The binder covers a patch of a Mesorhizobium nuclear transport factor 2 family protein made up of helices, a loop rich in glycine and proline, and strands beside the C-terminus. The patch presents acidic and nonpolar side chains along with exposed backbone.

Target sequence: MSQTDEGLISAAVERYILAMSVADEEGLRSIFHPSASVIGNYQNAVEWLSVDAYVGEVLGAGLPPNHGPSWTISLIDVTNDAGIVKIENEFGSMKFTDYLSLLKISGEWKIVSKLYHLHQ

Starting antibody Fv: VH: QVQLVQSGAEVKKTGSSVKVSCKASGYTSTAYFIHWVRQAPGQALEWMGHFFLAEDETKYNDKFKGRVTLTVDRSMSTAYMELSSLRSEDTAMYYCKTDYKRSSYWGQGTMVTVSS VL: DIVMTQSPDSLAVSLGERATINCKSSQSLLDPYLKLNYLTWYQQKPGQPPKLLIYWASYRASGVPDRFSGSGSGTDFTLTISSLQAEDVAVYYCQNYNLRRLTFGQGTKVEIK

Folding the sequences together gives this model.
């Protein structure tokens, strides 16, 4: 039932985007595997964050809430219990490309890696 | 609902040390930054450093050159700022603060008076 | 360090009139990725800790009256009190918010004329 898994992954992406958009700590922790990494270039340096550090920075940054996030899944590829997703999303004037790696664990899809690019 | 309550005023002699506590209520996560900021009488606010709870990392204002030590006791939900080798110019109100989501929370301040 | 310079140092304004406070940073506070400015405004009354008014240059904090507004971008920022009230007598600080280091303006004292 690969259609079902793609639907579940799409729902996980939605939960991730919505949790990010309002700095929902519990939401973020429910979608990310505890051992996941968040990786990208920010402010001329490589970020390589644990989930705890990532959530702490999201909560500490105090970004204005975005109640109308926009995103497009441009690629979804699933092999049994492993998947990848490429997301183009916009938060106001900010544009992101997220590459997510996901693993199905006990019937649930968890993000095990986020690799991002923040467009200027 | 984060509230920060600091320890009471201190009168200290030059060359000694002071340790100010900052007890947090409403902590539901270990992912906070705790900043320490001071204000000498009639002067601007001055950042001393921070503790990042998620990674147990500290950053300090180089002005203090290792005289400041920031620690956290997670079991007591309490942050500490210790300033050593006190000078008369260290006389100031000392604040802890944290930023949580879209809010900034400040302790009530701790007056530290340094005299010879 | 990013130096924050406020003007004026003090300001006397009649009740109900507009108060305008300027803040200039020595370097741009605009994050080129977030398109938001690392600029915060605080109000401080005697014997009290600072109170957050404006974050990210232009967003009012919860419970802050509509008469307070922030504007500007890059290196030049403004706090405006559109109709000064008696309870607005305070010292106002701008702050560069950088996760690695915070710097504050010298403050602007607002008084009733």
């Amino acid at each position: 039932m690969s259609q079902t898994d793609e639907g579940l992954i799409s729902a996980a992406v939605e939960r991730y985007i919505l949790a990010m958009s309002v700095a929902d700590e519990e939401g973020l922790r429910s979608i990310f595997h505890p051992s996941a990494s968040v990786i990208g270039n920010y402010q001329n340096a490589v970020e390589w964050l644990s989930v705890d550090a990532y959530v702490g920075e999201v909560l500490g940054a105090g970004l204005p809430p975005n109640h109308g996030p926009s995103w497009t899944i441009s690629l979804i590829d699933v092999t049994n219990d492993a998947g990848i997703v490429k997301i183009e999303n916009e938060f106001g004037s900010m544009k992101f490309t997220d590459y997510l790696s996901l693993l199905k664990i006990s019937g649930e899809w968890k993000i095990v890696s986020k690799l991002y690019h923040l467009h200027q | 609902q984060v509230q920060l309550v600091q320890s009471g005023a201190e009168v200290k002699k030059t060359g000694s040390s002071v340790k100010v506590s900052c007890k947090a209520s409403g902590y539901t996560s270990t992912a906070y930054f705790i900043h320490w900021v001071r204000q000498a009488p009639g002067q601007a606010l001055e950042w001393m450093g921070h503790f990042f709870l998620a990674e147990d990392e500290t950053k300090y204002n180089d002005k203090f050159k290792g005289r400041v030590t920031l620690t956290v006791d997670r079991s007591m939900s309490t942050a500490y700022m210790e300033l050593s080798s006190l000078r008369s110019e260290d006389t100031a109100m000392y604040y802890c603060k944290t930023d949580y989501k879209r809010s900034s929370y400040w302790g009530q301040g701790t007056m530290v008076t340094v005299s010879s | 360090d990013i130096v924050m310079t406020q003007s004026p140092d003090s300001l006397a304004v009649s009740l109900g009139e507009r108060a305008t406070i300027n803040c200039k940073s020595s370097q741009s506070l605009l994050d080129p990725y977030l398109k938001l400015n690392y600029l915060t405004w605080y109000q401080q009354k005697p014997g009290q800790p600072p109170k957050l008014l404006i974050y990210w240059a232009s967003y009012r904090a919860s419970g802050v009256p509509d008469r307070f507004s922030g504007s500007g971008s890059g290196t030049d920022f403004t706090l405006t009190i559109s109709s000064l009230q008696a309870e607005d007598v305070a010292v106002y600080y701008c702050q560069n918010y950088n996760l690695r280091r915070l710097t504050f303006g010298q403050g602007t004292k607002v008084e009733i004329k």

Numbering runs sequentially along each chain and follows no antibody scheme. The structures and binding effects described here may be plausible, but all are computed, not measured.

The first candidate swaps F to E at position 33 of VH, in CDR-H1, where the ring only grazes target G56. Predicted affinity decreases, and the starting design stays. The variant has no reliable pose, but a carboxylate may be unwelcome beside a target helix that carries D52 and E57.

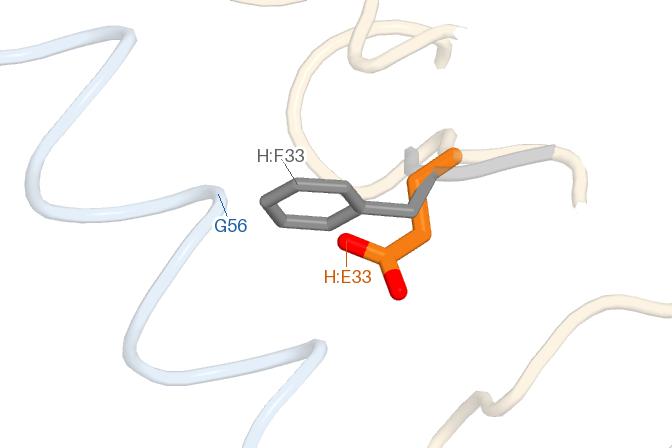
VH F to E at position 33, overlaid on the earlier pose near target G56, with the old side chain gray, the new one orange and target residues blue. These views use one predicted model apiece and draw its polar contacts as dashes; some don't hold up in repeat predictions, and the text doesn't count them.

In CDR-L1, the next swap is Y to R at position 38 of VL, replacing a tyrosine that hydrogen-bonds to target Y42. The candidate ranks worse and is dropped. Its contacts are uncertain, though a long, charged arginine may fit poorly in the space the ring occupied.

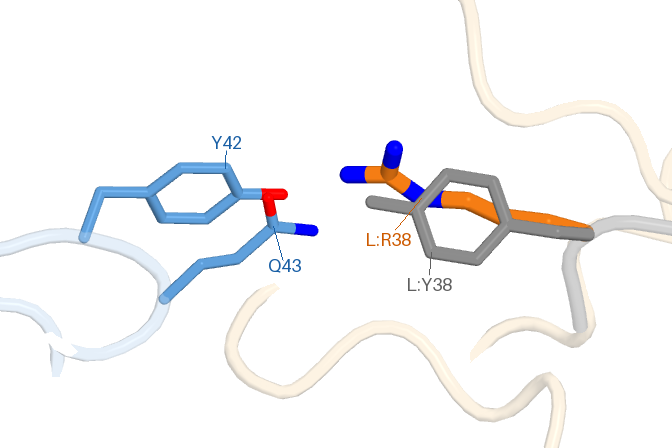
VL Y to R at position 38, overlaid on the earlier pose beside target Y42 and Q43.

The same loop then takes Y to L at position 33 of VL, where the tyrosine lies against target Y42, L118 and Q120. By the model, this candidate is less likely to bind than the starting design. No dependable pose emerges. Leucine keeps the nonpolar character but cannot hydrogen-bond through its side chain, which may matter here.

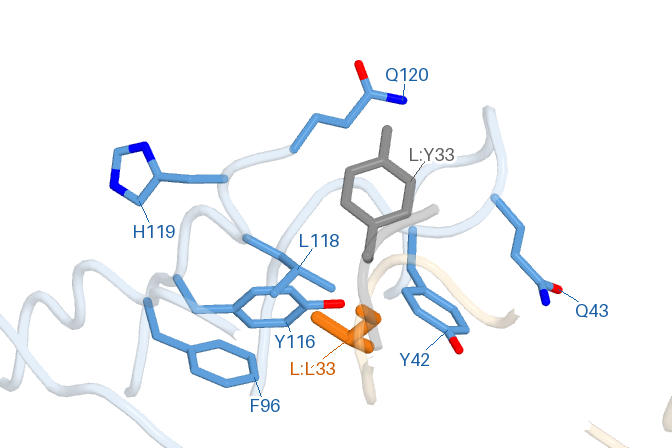
VL Y to L at position 33, set on the earlier pose among target Y42, L118 and Q120.

One candidate combines S to N at position 29 and A to D at position 31 of VH with D to L at position 31 and L to G at position 34 of VL. VH S29 hydrogen-bonds to target E25, and VH A31 brushes target R29, D52 and G56. VL D31 hydrogen-bonds to target Y42 and Q43, while VL L34 rests on target M94.

The set is predicted to diminish binding and is discarded. The pose is unresolved and no swap can be singled out, although losing both a polar group and a nonpolar side chain from CDR-L1 could be costly.

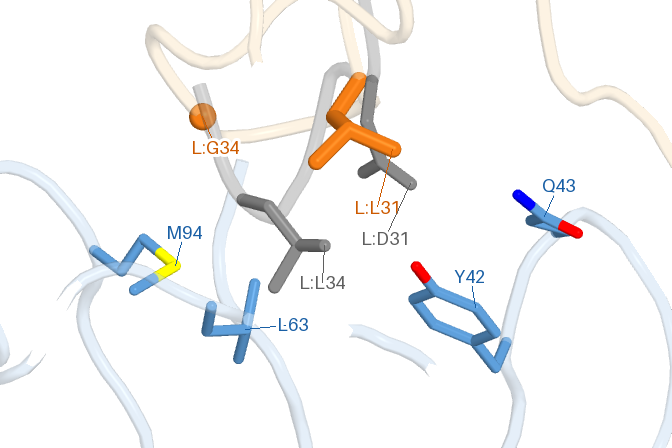
VL D to L at position 31 and L to G at position 34, on the earlier pose with target Y42, Q43, L63 and M94.

Another combination joins A to D at position 31 and R to L at position 102 of VH with L to F at position 34 and Y to W at position 59 of VL. VH A31 sits at the edge of target D52, and VH R102 runs along target G62 to P65, hydrogen-bonding to the L63 backbone. VL L34 and Y59 lean on target M94 and P64, respectively.

Predicted affinity decreases, leaving the starting design in place. There is no trustworthy pose to separate the possible causes, which include added negative charge, a lost hydrogen-bond donor and bulkier rings.

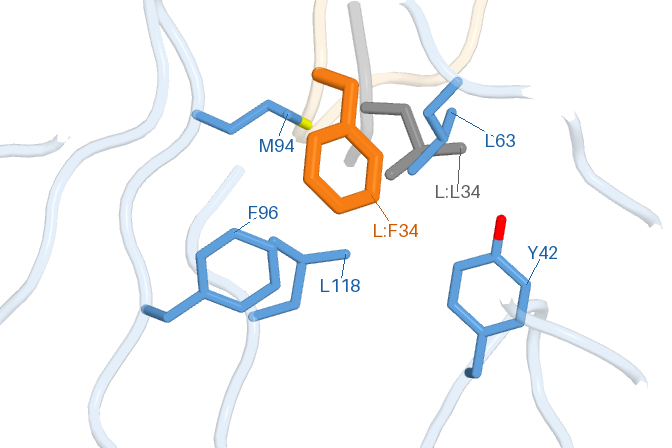
VL L to F at position 34, on the earlier pose near target Y42, L63 and M94.

A lone swap, A to P at position 31 of VH, replaces the alanine that skims target R29, D52 and G56. It ranks worse than the starting design. The model cannot place it with confidence, but proline removes a backbone NH and restricts the chain, so it may distort CDR-H1.

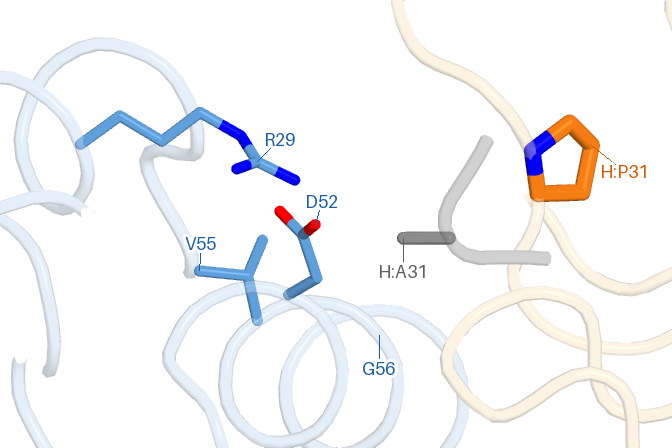
VH A to P at position 31, overlaid on the earlier pose by target R29, D52, V55 and G56.

In CDR-H3, D to T at position 99 of VH alters a residue in faint contact with target L59 and G60. The swap is predicted to diminish binding and is not kept. The new pose is uncertain, and the old contacts do not explain the loss.

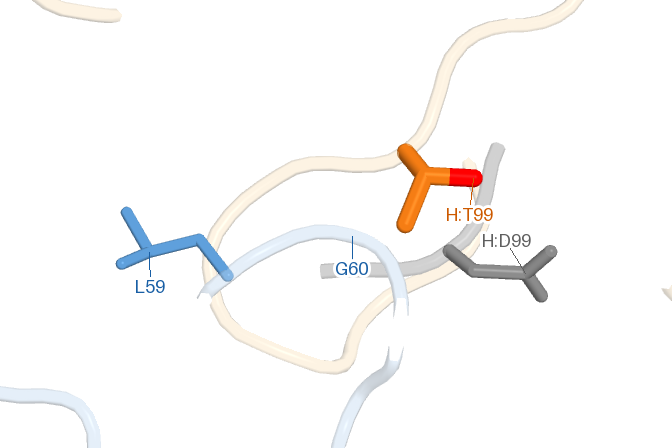
VH D to T at position 99, with target L59 and G60.

Further along CDR-H3 comes R to Q at position 102 of VH. The arginine stretches over the target loop from G62 to P65 and hydrogen-bonds to the backbone of L63. Predicted affinity increases greatly, making this the best design so far.

Glutamine retains the bond to target L63 and the contact with P65, while VL L36 loses its contact with target P64. The gain therefore comes with less packing. A shorter, neutral donor may satisfy the backbone without the cost of partly burying a charge. Leucine, tried earlier alongside other swaps, could not supply that bond.

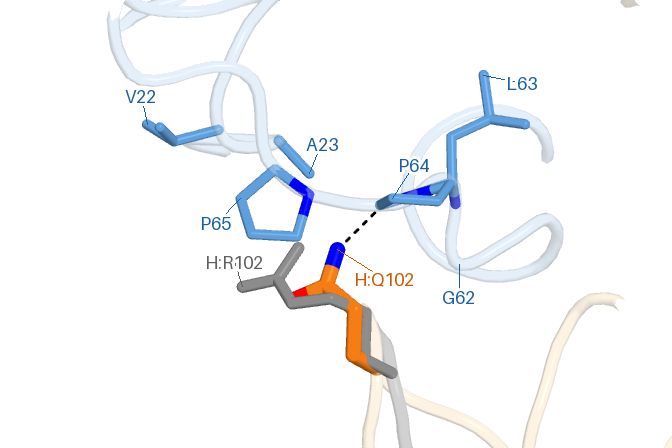
VH R to Q at position 102, against target G62, L63, P64 and P65.

With VH Q102 carried forward, the next candidate swaps Y to L at position 100 of VH, whose ring presses on target L59. It ranks far worse and is set aside. No clear pose results. In this background, the ring may help hold CDR-H3 against the target helix.

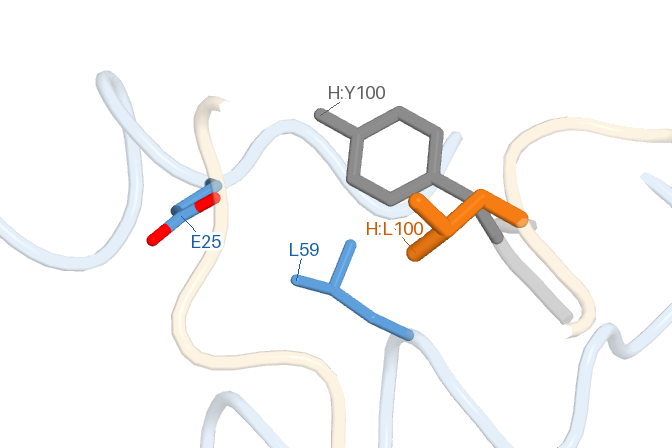
VH Y to L at position 100, placed on the earlier pose near target E25 and L59.

Back in CDR-L1, the swap is Y to D at position 33 of VL. In the best design so far, this tyrosine contacts target L118 and Q120. The model finds the candidate much less likely to bind, so tyrosine stays. Its contacts cannot be established, but aspartate is short and would probably bring charge close to the nonpolar target L118.

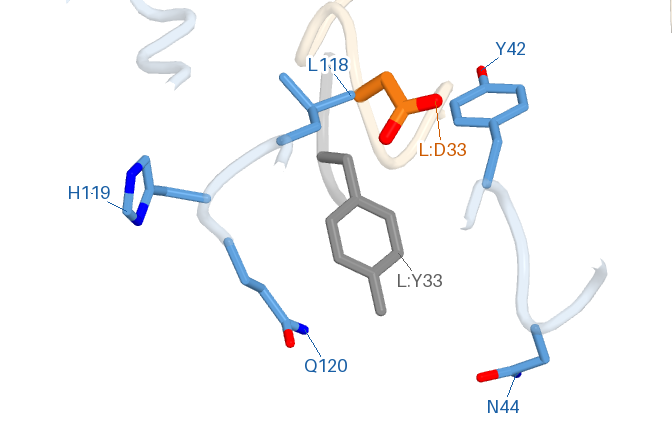
VL Y to D at position 33, on the earlier pose with target Y42, L118 and Q120.

The following candidate carries A to L at position 31 and F to S at position 52 of VH, plus P to V at position 32 and N to L at position 37 of VL. VH F52 rests on target A53, and VL P32 just reaches target Q120. Neither VH A31 nor VL N37 has a consistent target partner at this stage.

Predicted affinity decreases sharply, and none of the swaps is kept. The pose is unsettled. Lost aromatic packing and altered loop shapes are both plausible causes, and this candidate cannot distinguish them.

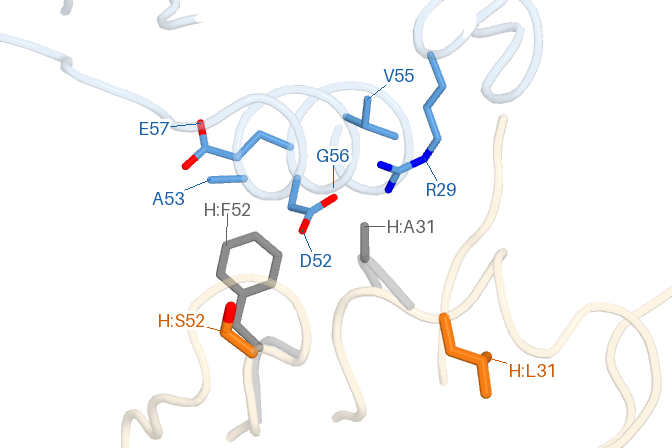
VH F to S at position 52 and A to L at position 31, on the earlier pose by target D52, A53 and G56.

In CDR-L3, Y to R at position 97 of VL replaces a tyrosine that now only grazes target A61. The swap is predicted to boost binding and joins VH Q102 in the best design so far. Arginine lies against target A61 and hydrogen-bonds to the backbone of G60 and A61. Carbonyls left exposed at the end of a helix probably suit its donor groups and positive charge.

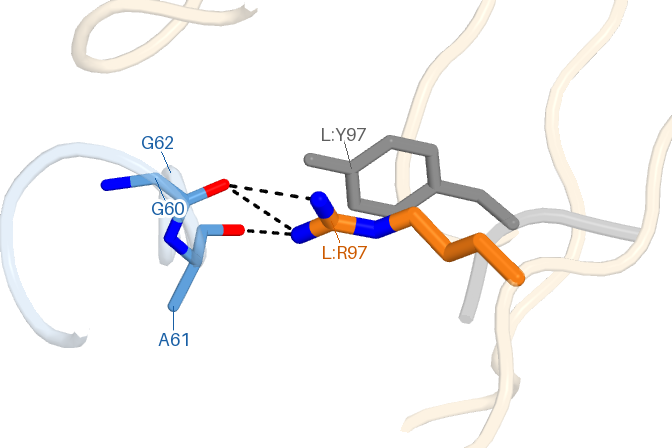
VL Y to R at position 97, beside target G60, A61 and G62.

From that design comes Y to I at position 33 of VL, where the ring now meets target L118, H119 and Q120. The candidate ranks far worse and is dropped.

Isoleucine nestles against target Y42, Q43, M94 and L118, with a backbone hydrogen bond to S93, and VL L34 picks up target L63. However, VL D31 loses its packing on target Y42, VL Y38 loses its hydrogen bond to that residue, and VH F52 leaves target G56. The branched, nonpolar side chain seems to reseat the loop at the expense of other contacts.

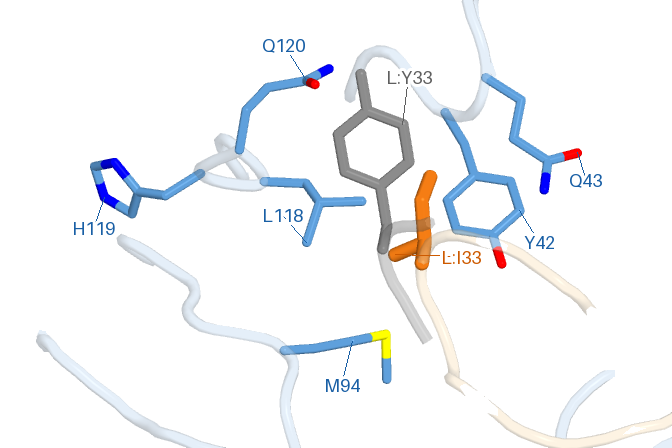
VL Y to I at position 33, among target Y42, Q43, M94 and L118.

The next combination pairs Y to L at position 100 of VH with three VL swaps: Y to Q at position 33, Y to Q at position 38 and R to F at position 97. Beforehand, VH Y100 contacts target L59, and VL Y33 covers target L118 to Q120. VL Y38 hydrogen-bonds to target Y42 and Q43, and VL R97 to the backbone of target G60 and A61. Predicted affinity increases, and all four swaps enter the best design so far.

VL Q33 hydrogen-bonds to the backbone of target N41, Q43 and L118 while fitting against Y42, L118 and Q120. The others do less: VH L100 skims target L59, VL Q38 brushes target Q43, and VL F97 rests on target A61 without arginine's hydrogen bonds. VL Q33 is a tempting explanation, since an amide can both donate to and accept from backbone, but no candidate isolates it. VH L100 ranked far worse alone, so its cost either depends on context or is outweighed here.

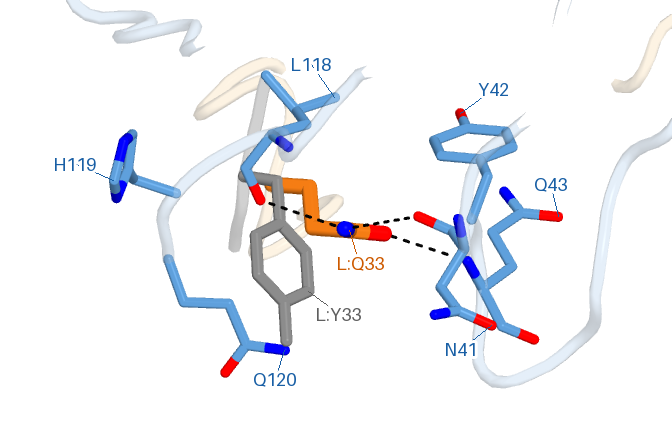
VL Y to Q at position 33, with target N41, Y42, Q43, L118 and Q120.

In CDR-L2, Y to E at position 59 of VL replaces a ring lying on target P64. By the model, this candidate is far less likely to bind, and the tyrosine is retained. Glutamate still touches target P64, and VL K35 gains a hydrogen bond to the backbone of target Q120, but VL Y55 loses its hold on target P64. Proline pairs well with aromatic faces, so a carboxylate probably disrupts the cluster of rings around it.

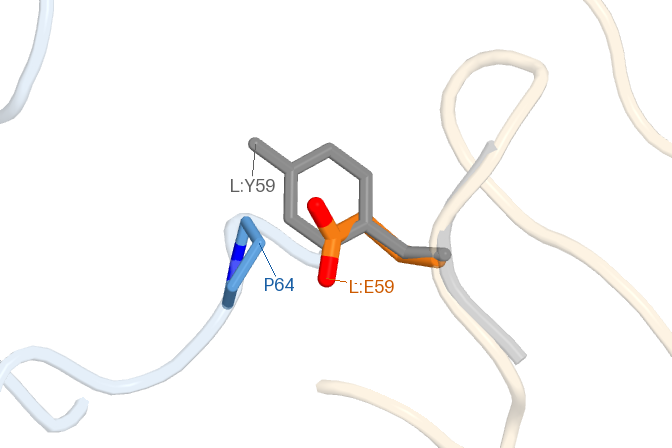
VL Y to E at position 59, next to target P64.

The best design overall carries VH L100 and Q102 with VL Q33, Q38 and F97. It ranks far better than the start, and its interface is predicted with confidence.

Final sequence: VH: QVQLVQSGAEVKKTGSSVKVSCKASGYTSTAYFIHWVRQAPGQALEWMGHFFLAEDETKYNDKFKGRVTLTVDRSMSTAYMELSSLRSEDTAMYYCKTDLKQSSYWGQGTMVTVSS VL: DIVMTQSPDSLAVSLGERATINCKSSQSLLDPQLKLNQLTWYQQKPGQPPKLLIYWASYRASGVPDRFSGSGSGTDFTLTISSLQAEDVAVYYCQNFNLRRLTFGQGTKVEIK

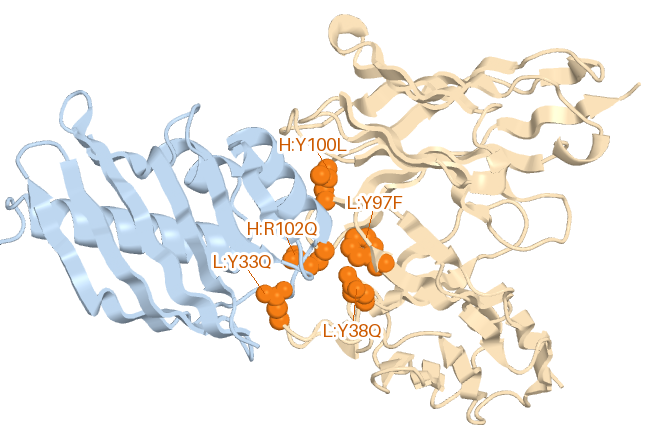
The whole final complex, with the target pale blue, the binder pale orange and side chains that differ from the start as orange spheres.

Against this target, the predictions favor side chains that hydrogen-bond to exposed backbone, supported by aromatic packing. The clearest case is a neutral amide at VH 102, facing target L63. Glutamine at VL 33 plays a similar part at target N41, Q43 and L118, though its evidence comes from a combination. VL 97 accepts arginine or, with accompanying swaps, phenylalanine against target A61.

The modelled interface also keeps the rings of VL Y55, W56 and Y59 around target P64, polar VL D31 at target Y42 and Q43, and nonpolar VL L34 on target M94. Along the helices, VH S29 hydrogen-bonds to target E25, VH F33 and F52 cover target E57 and A53, VH K101 engages the backbone of target V22 and L59, and VL R100 forms a salt bridge with target E57.

The predictions argue against glutamate at VH 33 or VL 59, aspartate, leucine or isoleucine at VL 33, arginine at VL 38, proline at VH 31, threonine at VH 99, and leucine at VH 100 as a lone swap.